Designing a nanobody against an Rhs protein

The target is Type IV secretion protein Rhs from Morganellaceae: MSYDDELTLTYDTLGQLVSERNATGEYHHQYDVLGNLTQTQLPNNRAFEYLYYGSGHLQQTNWRDNDQITVLAEYQRDRLHRETGRTSGLLDNETGYDLRGHVTHQVNRRCRFNSF

The starting nanobody, numbered sequentially along its chain, is: QVQLVESGGGSVQAGGSLRLSCAASGQTSSTLIYGWFRQAPGKEREGVAALISDDGRTYYADSVKGRFTVSLDNAKNTVYLQMNSLKPEDTALYYCAAKGRLYGNLLLPSNYDYWGQGTQVTVSA

Predicted complex (target, then binder):
């Protein structure tokens, strides 16, 4: 990497990370009113998208490439909202995320769609 | 554009049942998620139940789980909310809503694009 590479972080007034700029491009993060990360937009009209219910219980992690959506992971939960199952072609490893700054994504080559 | 029309509201004693209907019309093929919301007088609109239209998966607020069931009749483009074991606390104006995006919170009203006019449910002690 060159010496002029740098990481630039921008936050909203609630302290939530809304953009990252690094050598690979610029990434933008969106949140709902409860503070849950709903979308991380990548360069070239691509995004990780997150579907929740309740107070912020993650139900799907989705990959959008322009107009095409691939379900990367789908989570099952009990009445206490504890994860009881997961359907993921890649993700015996959970989609990791740090609510303060980073979405850890699982890149895979699976072609799985929920028809819509 | 999607148009939503609710029906089936009414008055019932505590412990009773009602079934709400939501007829969807217009560009319904672009709707990915249907939701039911309710608003009691002086309170904010809150999520009750949601359904992903393609695979039929359902989600519920804790306050109604086990008592309410949401379902979809794709042939009629009609979403139903079966409400059993009704309580006075369920009294509210109930709304059907729809969204065309597979992200955000299923039970937050701000994430829904299309709304019906609402149907009143009143549960007496």
């Amino acid at each position: 990497m060159s010496y002029d590479d740098e990481l630039t972080l921008t936050y909203d007034t609630l302290g939530q990370l809304v953009s990252e700029r690094n050598a690979t491009g610029e990434y933008h993060h969106q949140y709902d009113v409860l503070g849950n990360l709903t979308q991380t937009q990548l360069p070239n009209n691509r995004a990780f998208e997150y579907l929740y219910y309740g107070s912020g219980h993650l139900q799907q992690t989705n990959w959008r490439d322009n107009d095409q959506i691939t379900v990367l992971a789908e989570y099952q939960r009990d009445r206490l909202h504890r994860e009881t199952g997961r359907t993921s072609g890649l993700l015996d490893n959970e989609t990791g995320y740090d609510l303060r700054g980073h979405v850890t994504h699982q890149v895979n080559r699976r072609c799985r769609f929920n028809s819509f | 554009q999607v148009q939503l029309v609710e029906s089936g509201g009414g008055s019932v004693q505590a412990g009773g049942s009602l079934r709400l209907s939501c007829a969807a019309s217009g560009q319904t093929s672009s709707t990915l998620i249907y939701g039911w919301f309710r608003q009691a007088p002086g309170k904010e609109r809150e999520g009750v139940a949601a359904l992903i239209s393609d695979d039929g998966r359902t989600y519920y607020a804790d306050s109604v789980k086990g008592r309410f069931t949401v379902s979809l009749d794709n042939a009629k483009n009609t979403v139903y909310l079966q409400m059993n074991s009704l309580k006075p606390e369920d009294t509210a104006l109930y709304y059907c809503a729809a969204k065309g995006r597979l992200y955000g919170n299923l039970l937050l009203p701000s994430n829904y694009d299309y709304w019906g006019q609402g149907t009143q449910v009143t549960v007496s002690a």

All structures and binding effects described here, however plausible, are computed and not measured.

The binder's Asp54, in CDR2, makes no steady target contact. Does D54S improve the fit with the target? No, predicted binding worsens greatly, and no reliable pose emerges. The contacts do not explain this, though the aspartate may help shape its own loop.

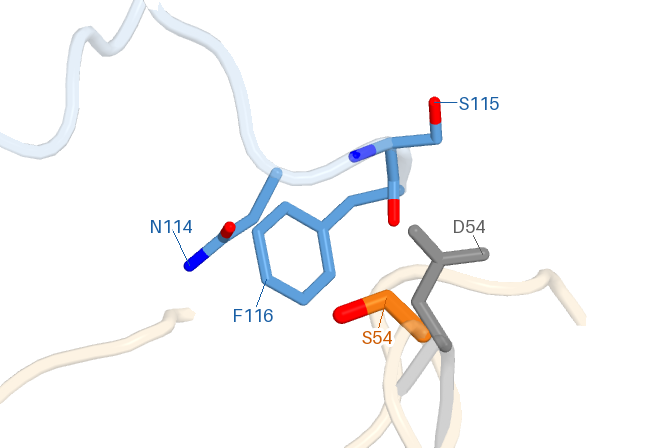
D54S laid onto the parent's pose near target Asn114, Ser115 and Phe116, with the old side chain gray, the new one orange and the target blue. Only one of the repeated predictions is pictured each time, with dashes for its possible hydrogen bonds; the discussion ignores those that don't recur across predictions.

The binder's Leu32, in CDR1, has no lasting contact, while Gly104, in CDR3, forms backbone-to-backbone hydrogen bonds with target Tyr50 and Tyr52. Can L32I with G104M be regarded as beneficial? No, the pair is predicted to be highly detrimental, leaving the complex uncertain. Methionine may crowd the paired backbones, but either mutation could be responsible.

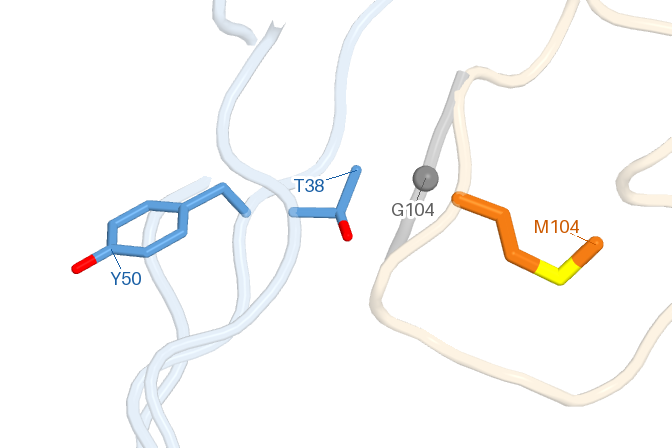
G104M laid onto the parent's pose near target Thr38 and Tyr50.

In CDR3, Tyr103 rests against target Thr38 and Glu49, and Leu107 grazes target Gly54. Is it true that Y103F with L107I changes binding very little? It is false: modelled binding deteriorates sharply, with no dependable placement. The lost hydroxyl or the branch nearer the backbone might matter, so even conservative swaps deserve caution.

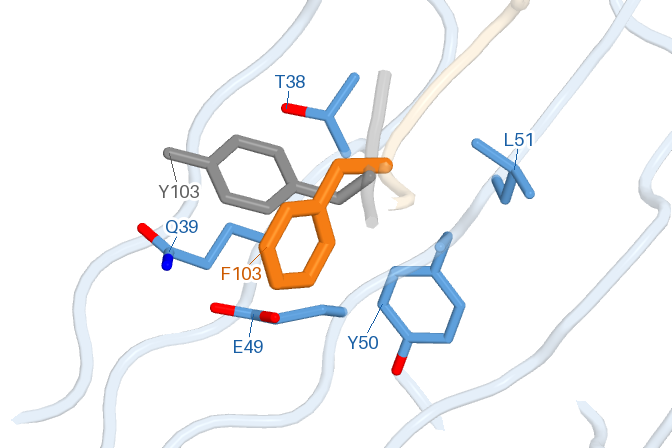
Y103F laid onto the parent's pose near target Thr38, Gln39 and Glu49.

What is the effect of G104V alone, at the binder glycine that pairs with target Tyr50 and Tyr52? It is very unfavourable: predicted binding suffers, and the pose becomes uncertain. Backbone hydrogen bonds need a close approach, which a side chain here probably obstructs.

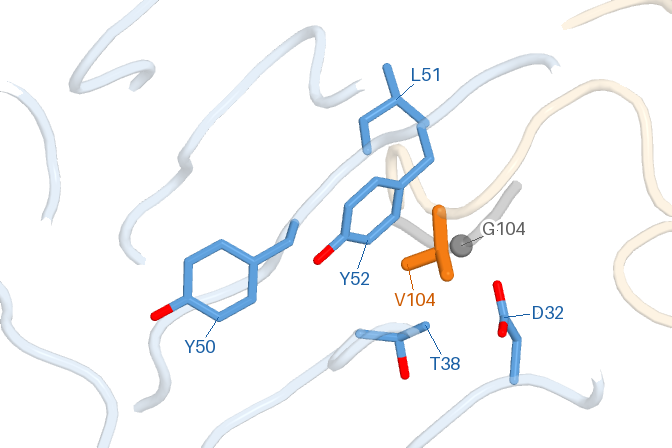
G104V laid onto the parent's pose near target Thr38, Tyr50 and Tyr52.

Does G104F, which puts an aromatic ring at that same backbone contact, make the binder bind better? No, it is predicted to bind far worse and finds no convincing position. Rings can stack with tyrosines, but there seems to be no room for one here.

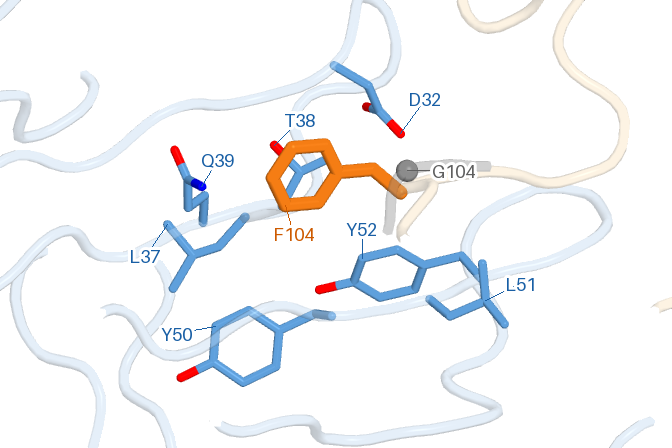
G104F laid onto the parent's pose near target Thr38, Tyr50 and Tyr52.

Y103S shrinks the binder residue lying against target Thr38 and Glu49, while G104W enlarges its backbone-bonded neighbour. Do they render the binder less effective? Yes, much less in the prediction, which yields no trustworthy complex. Trimming one side chain apparently cannot make space for the other, and may sacrifice useful packing.

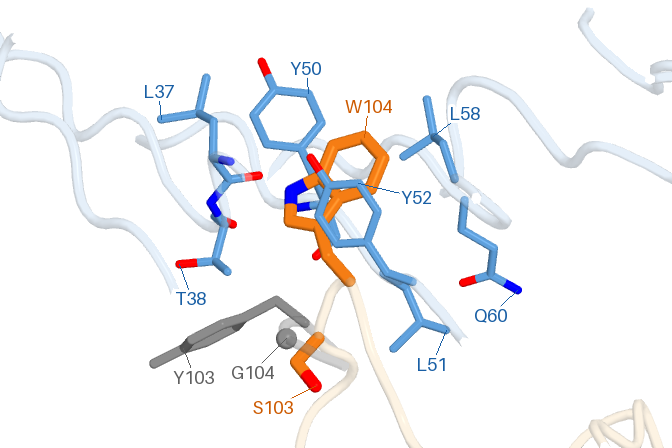
Y103S and G104W laid onto the parent's pose near target Thr38, Tyr50 and Tyr52.

Leu106, in CDR3, packs against target Leu51, Tyr52 and Tyr53 and shares a backbone hydrogen bond with that Tyr52. Does L106Y improve complementarity? No, computed binding worsens markedly, and the binder cannot be placed reliably. A longer, rigid ring with a polar tip may not fit where leucine nestles.

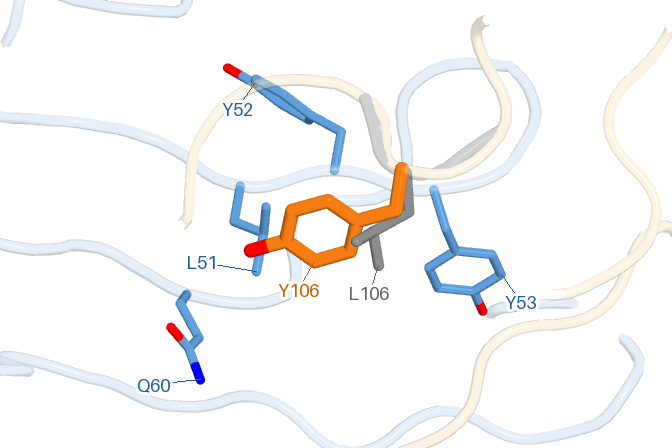
L106Y laid onto the parent's pose near target Leu51, Tyr52 and Tyr53.

In CDR2, Ile52 only brushes target Leu51, and Asp54 has no steady partner. Can I52Y with D54L be considered helpful? No, together they are predicted to do great harm, and no clear pose remains. Added bulk or loss of the aspartate could each disturb the loop.

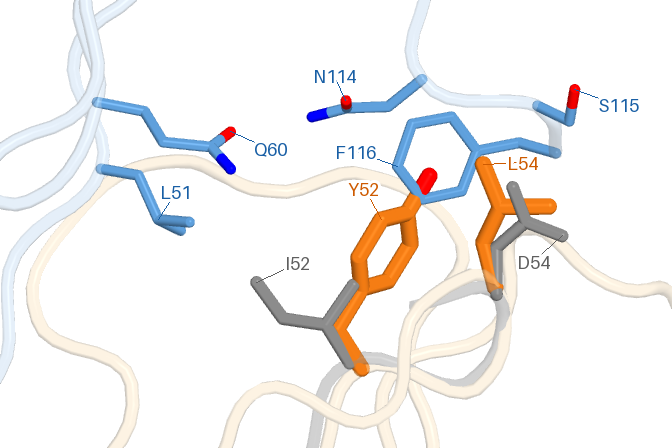
I52Y and D54L laid onto the parent's pose near target Leu51, Gln60 and Phe116.

Is it true that G104L, at the binder's backbone link to target Tyr50 and Tyr52, makes little difference? It is false: predicted binding falls steeply, without a credible pose. Leucine fares like valine and phenylalanine, suggesting that glycine's lack of a side chain, or its backbone freedom, is what counts.

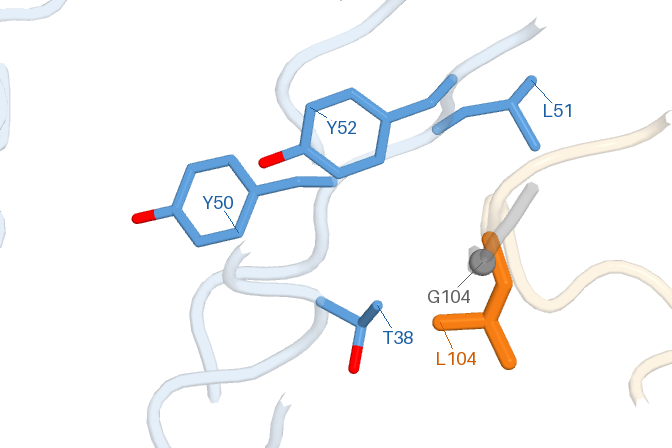
G104L laid onto the parent's pose near target Thr38, Tyr50 and Tyr52.

How does I52F, replacing the binder's light touch on target Leu51, affect binding? Very unfavourably, according to the prediction, and the docking is left in doubt. Both rings tried here fare badly, so a faint contact need not mean spare room.

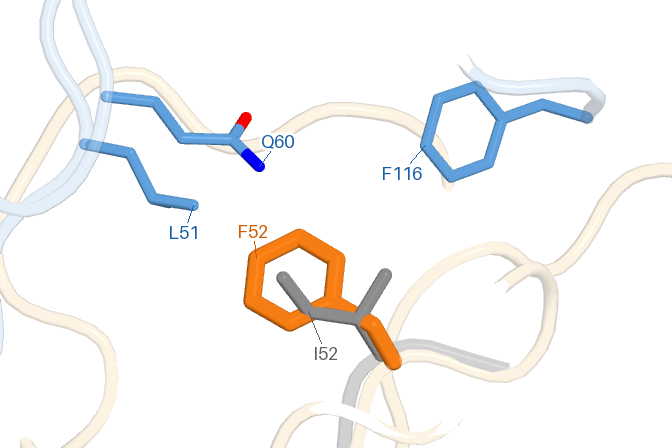
I52F laid onto the parent's pose near target Leu51, Gln60 and Phe116.

In CDR2, Asp55 sits near the similarly charged target Glu74, and Tyr59 lies against target Tyr53 and Gln59. Does D55G with Y59L make the binder bind better? Yes, predicted binding goes up, and this design becomes the parent. The binder's Gly55 makes no steady contact, Leu59 keeps the tyrosine's partners, and Leu106 stops packing on target Tyr52. Relief of charge repulsion is a plausible reason, though the leucine may contribute too.

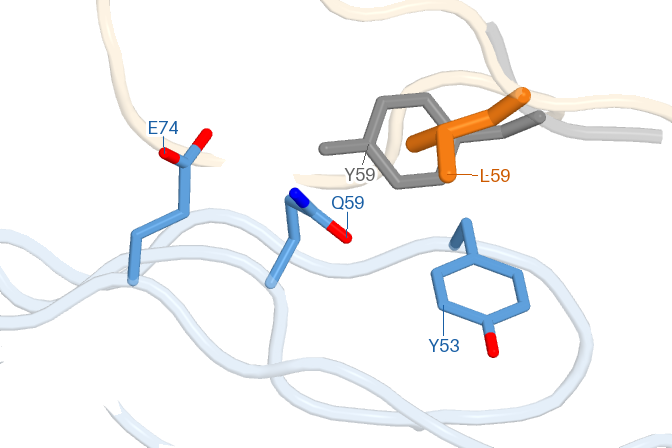
Y59L with target Tyr53, Gln59 and Glu74.

In this parent, the binder's Tyr103 contacts target Thr38, Gln39 and Glu49. Its Asn105 packs on target Tyr52 and Tyr53 and hydrogen-bonds to the backbone of target Gly54. Do Y103M and N105L make the binder less effective? Yes, modelled binding is far weaker, with no settled pose. Leucine cannot supply that hydrogen bond and methionine lacks the ring, so either could be costly.

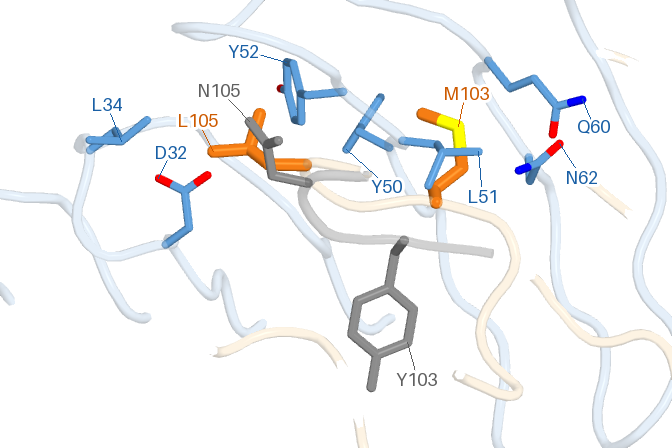
Y103M and N105L laid onto the parent's pose near target Tyr50, Leu51 and Tyr52.

The binder's Leu107 now packs against target Tyr53. Does L107F improve complementarity? Yes, predicted binding improves, and the mutation is carried forward. Phe107 touches both target Tyr53 and Gly54, while the binder's Leu108 gains packing on target Val33. The flat ring probably covers more of the turn, where glycine leaves the backbone exposed.

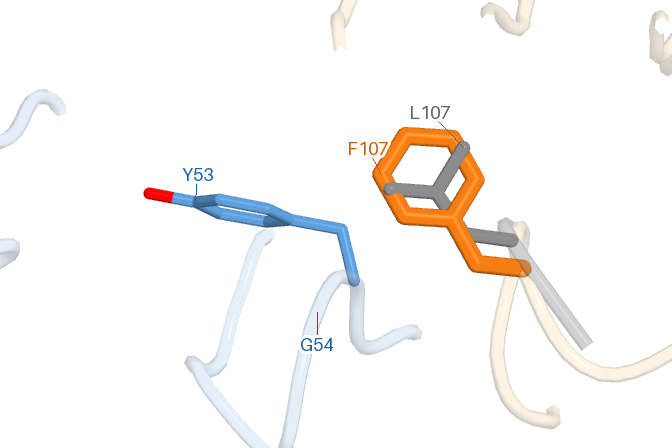
L107F with target Tyr53 and Gly54.

In CDR3, Leu102 hydrogen-bonds through its backbone to target Asn62 and packs on target Ile69, while Tyr103 lies against target Gln39 and Glu49. Can L102F with Y103H be regarded as beneficial? No, the predicted effect is strongly detrimental. His103 packs on target Thr38, Gln39 and Glu49, but Phe102 merely skims target Glu49, Leu51 and Asn62, losing the leucine's interactions. Binder Ile52 also loses its packing on target Leu51, as does binder Leu106 on target Tyr53. The phenylalanine may displace the loop, although neither mutation is tested alone.

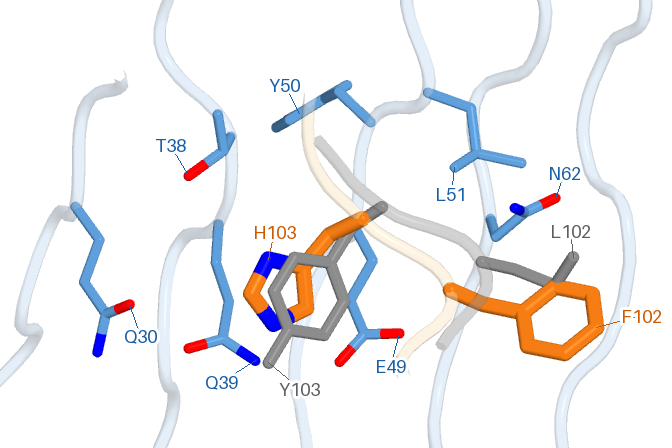
L102F and Y103H with target Thr38, Gln39, Glu49, Leu51 and Asn62.

Lys99, near the start of CDR3, has no steady target contact. Is it true that K99A changes binding very little? It is false: computed binding improves, giving a new parent. Ala99 has no lasting contact either, and the binder's Ile33 stops packing on target Leu51. The contacts leave the gain unexplained; perhaps a small residue lets the loop settle more easily.

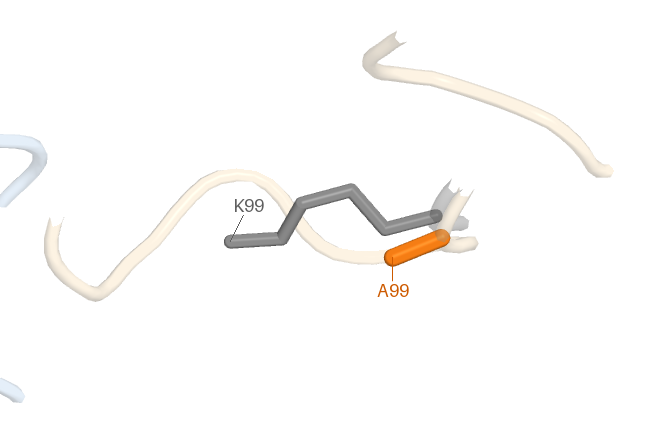
K99A, with no target residue close enough to be drawn.

The binder's Asn105 still lies against target Tyr52 and Tyr53 and bonds to the backbone of target Gly54. What is the effect of N105D? It is severely unfavourable in the prediction, with no reliable complex. Aspartate has a similar shape but is charged and normally cannot donate a side-chain hydrogen bond. Leucine cannot donate one either, so the amide probably matters.

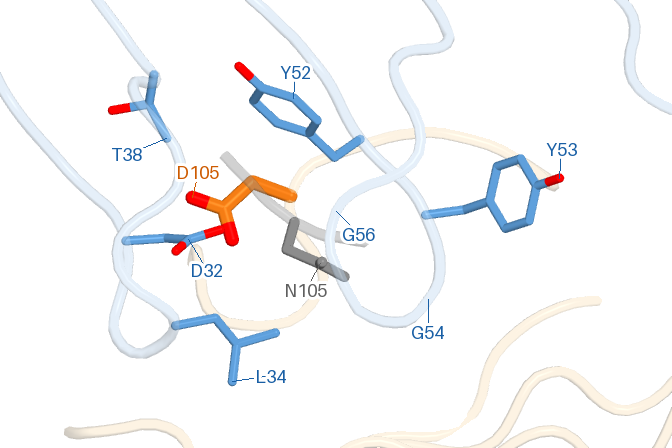
N105D laid onto the parent's pose near target Asp32, Tyr52, Tyr53 and Gly54.

The binder's Leu59 rests on target Tyr53 and Gln59. Does L59Y, restoring the original residue, make it bind better? No, it is predicted to bind worse, so leucine stays. The tyrosine keeps the same partners, but binder Leu106 and Phe107 both lose their packing on target Tyr53. The larger ring probably interferes with how these residues share that surface.

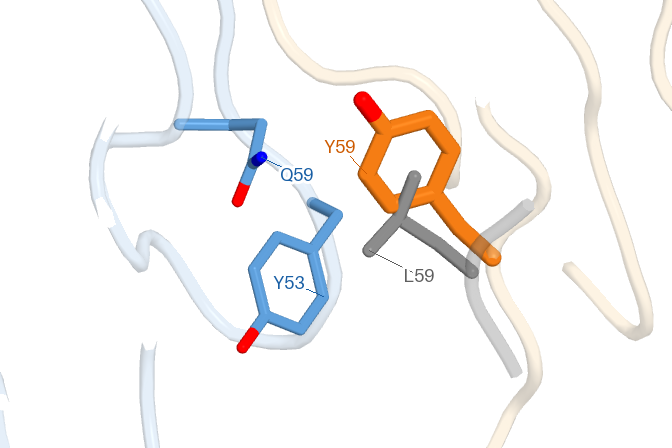
L59Y with target Tyr53 and Gln59.

The best design carries D55G, Y59L, K99A and L107F. It has a confidently modelled interface and is predicted to bind far better than the starting nanobody.

Its sequence is: QVQLVESGGGSVQAGGSLRLSCAASGQTSSTLIYGWFRQAPGKEREGVAALISDGGRTLYADSVKGRFTVSLDNAKNTVYLQMNSLKPEDTALYYCAAAGRLYGNLFLPSNYDYWGQGTQVTVSA

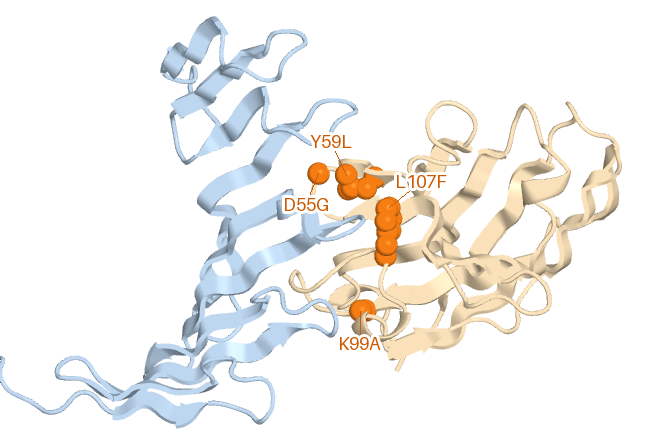
The final complex, with the target pale blue, the binder pale orange and the side chains that differ from the start as orange spheres.

For this target, the predictions favor a CDR3 that pairs its backbone with the target strand at Tyr50 and Tyr52, using glycine at binder position 104 and leucine at 106. They favor an amide at 105 to reach the backbone of target Gly54, and phenylalanine at 107 over target Tyr53 and Gly54. The binder's Leu102 and Tyr103 are best retained, though changed only in combinations, and its untested Leu108 covers target Asp32, Val33 and Leu34.

Around this core, the predictions favor a compact leucine at binder position 59, alanine at 99 and, tentatively, no negative charge at 55. The binder's Arg57 forms a salt bridge with target Glu74 and its framework Asp62 hydrogen-bonds to target His81, though neither is varied. The binder changes to avoid are bulk at 104, aromatic rings at 52 and 106, loss of the amide at 105, and replacement of Asp54, which seems to matter despite having no steady contact.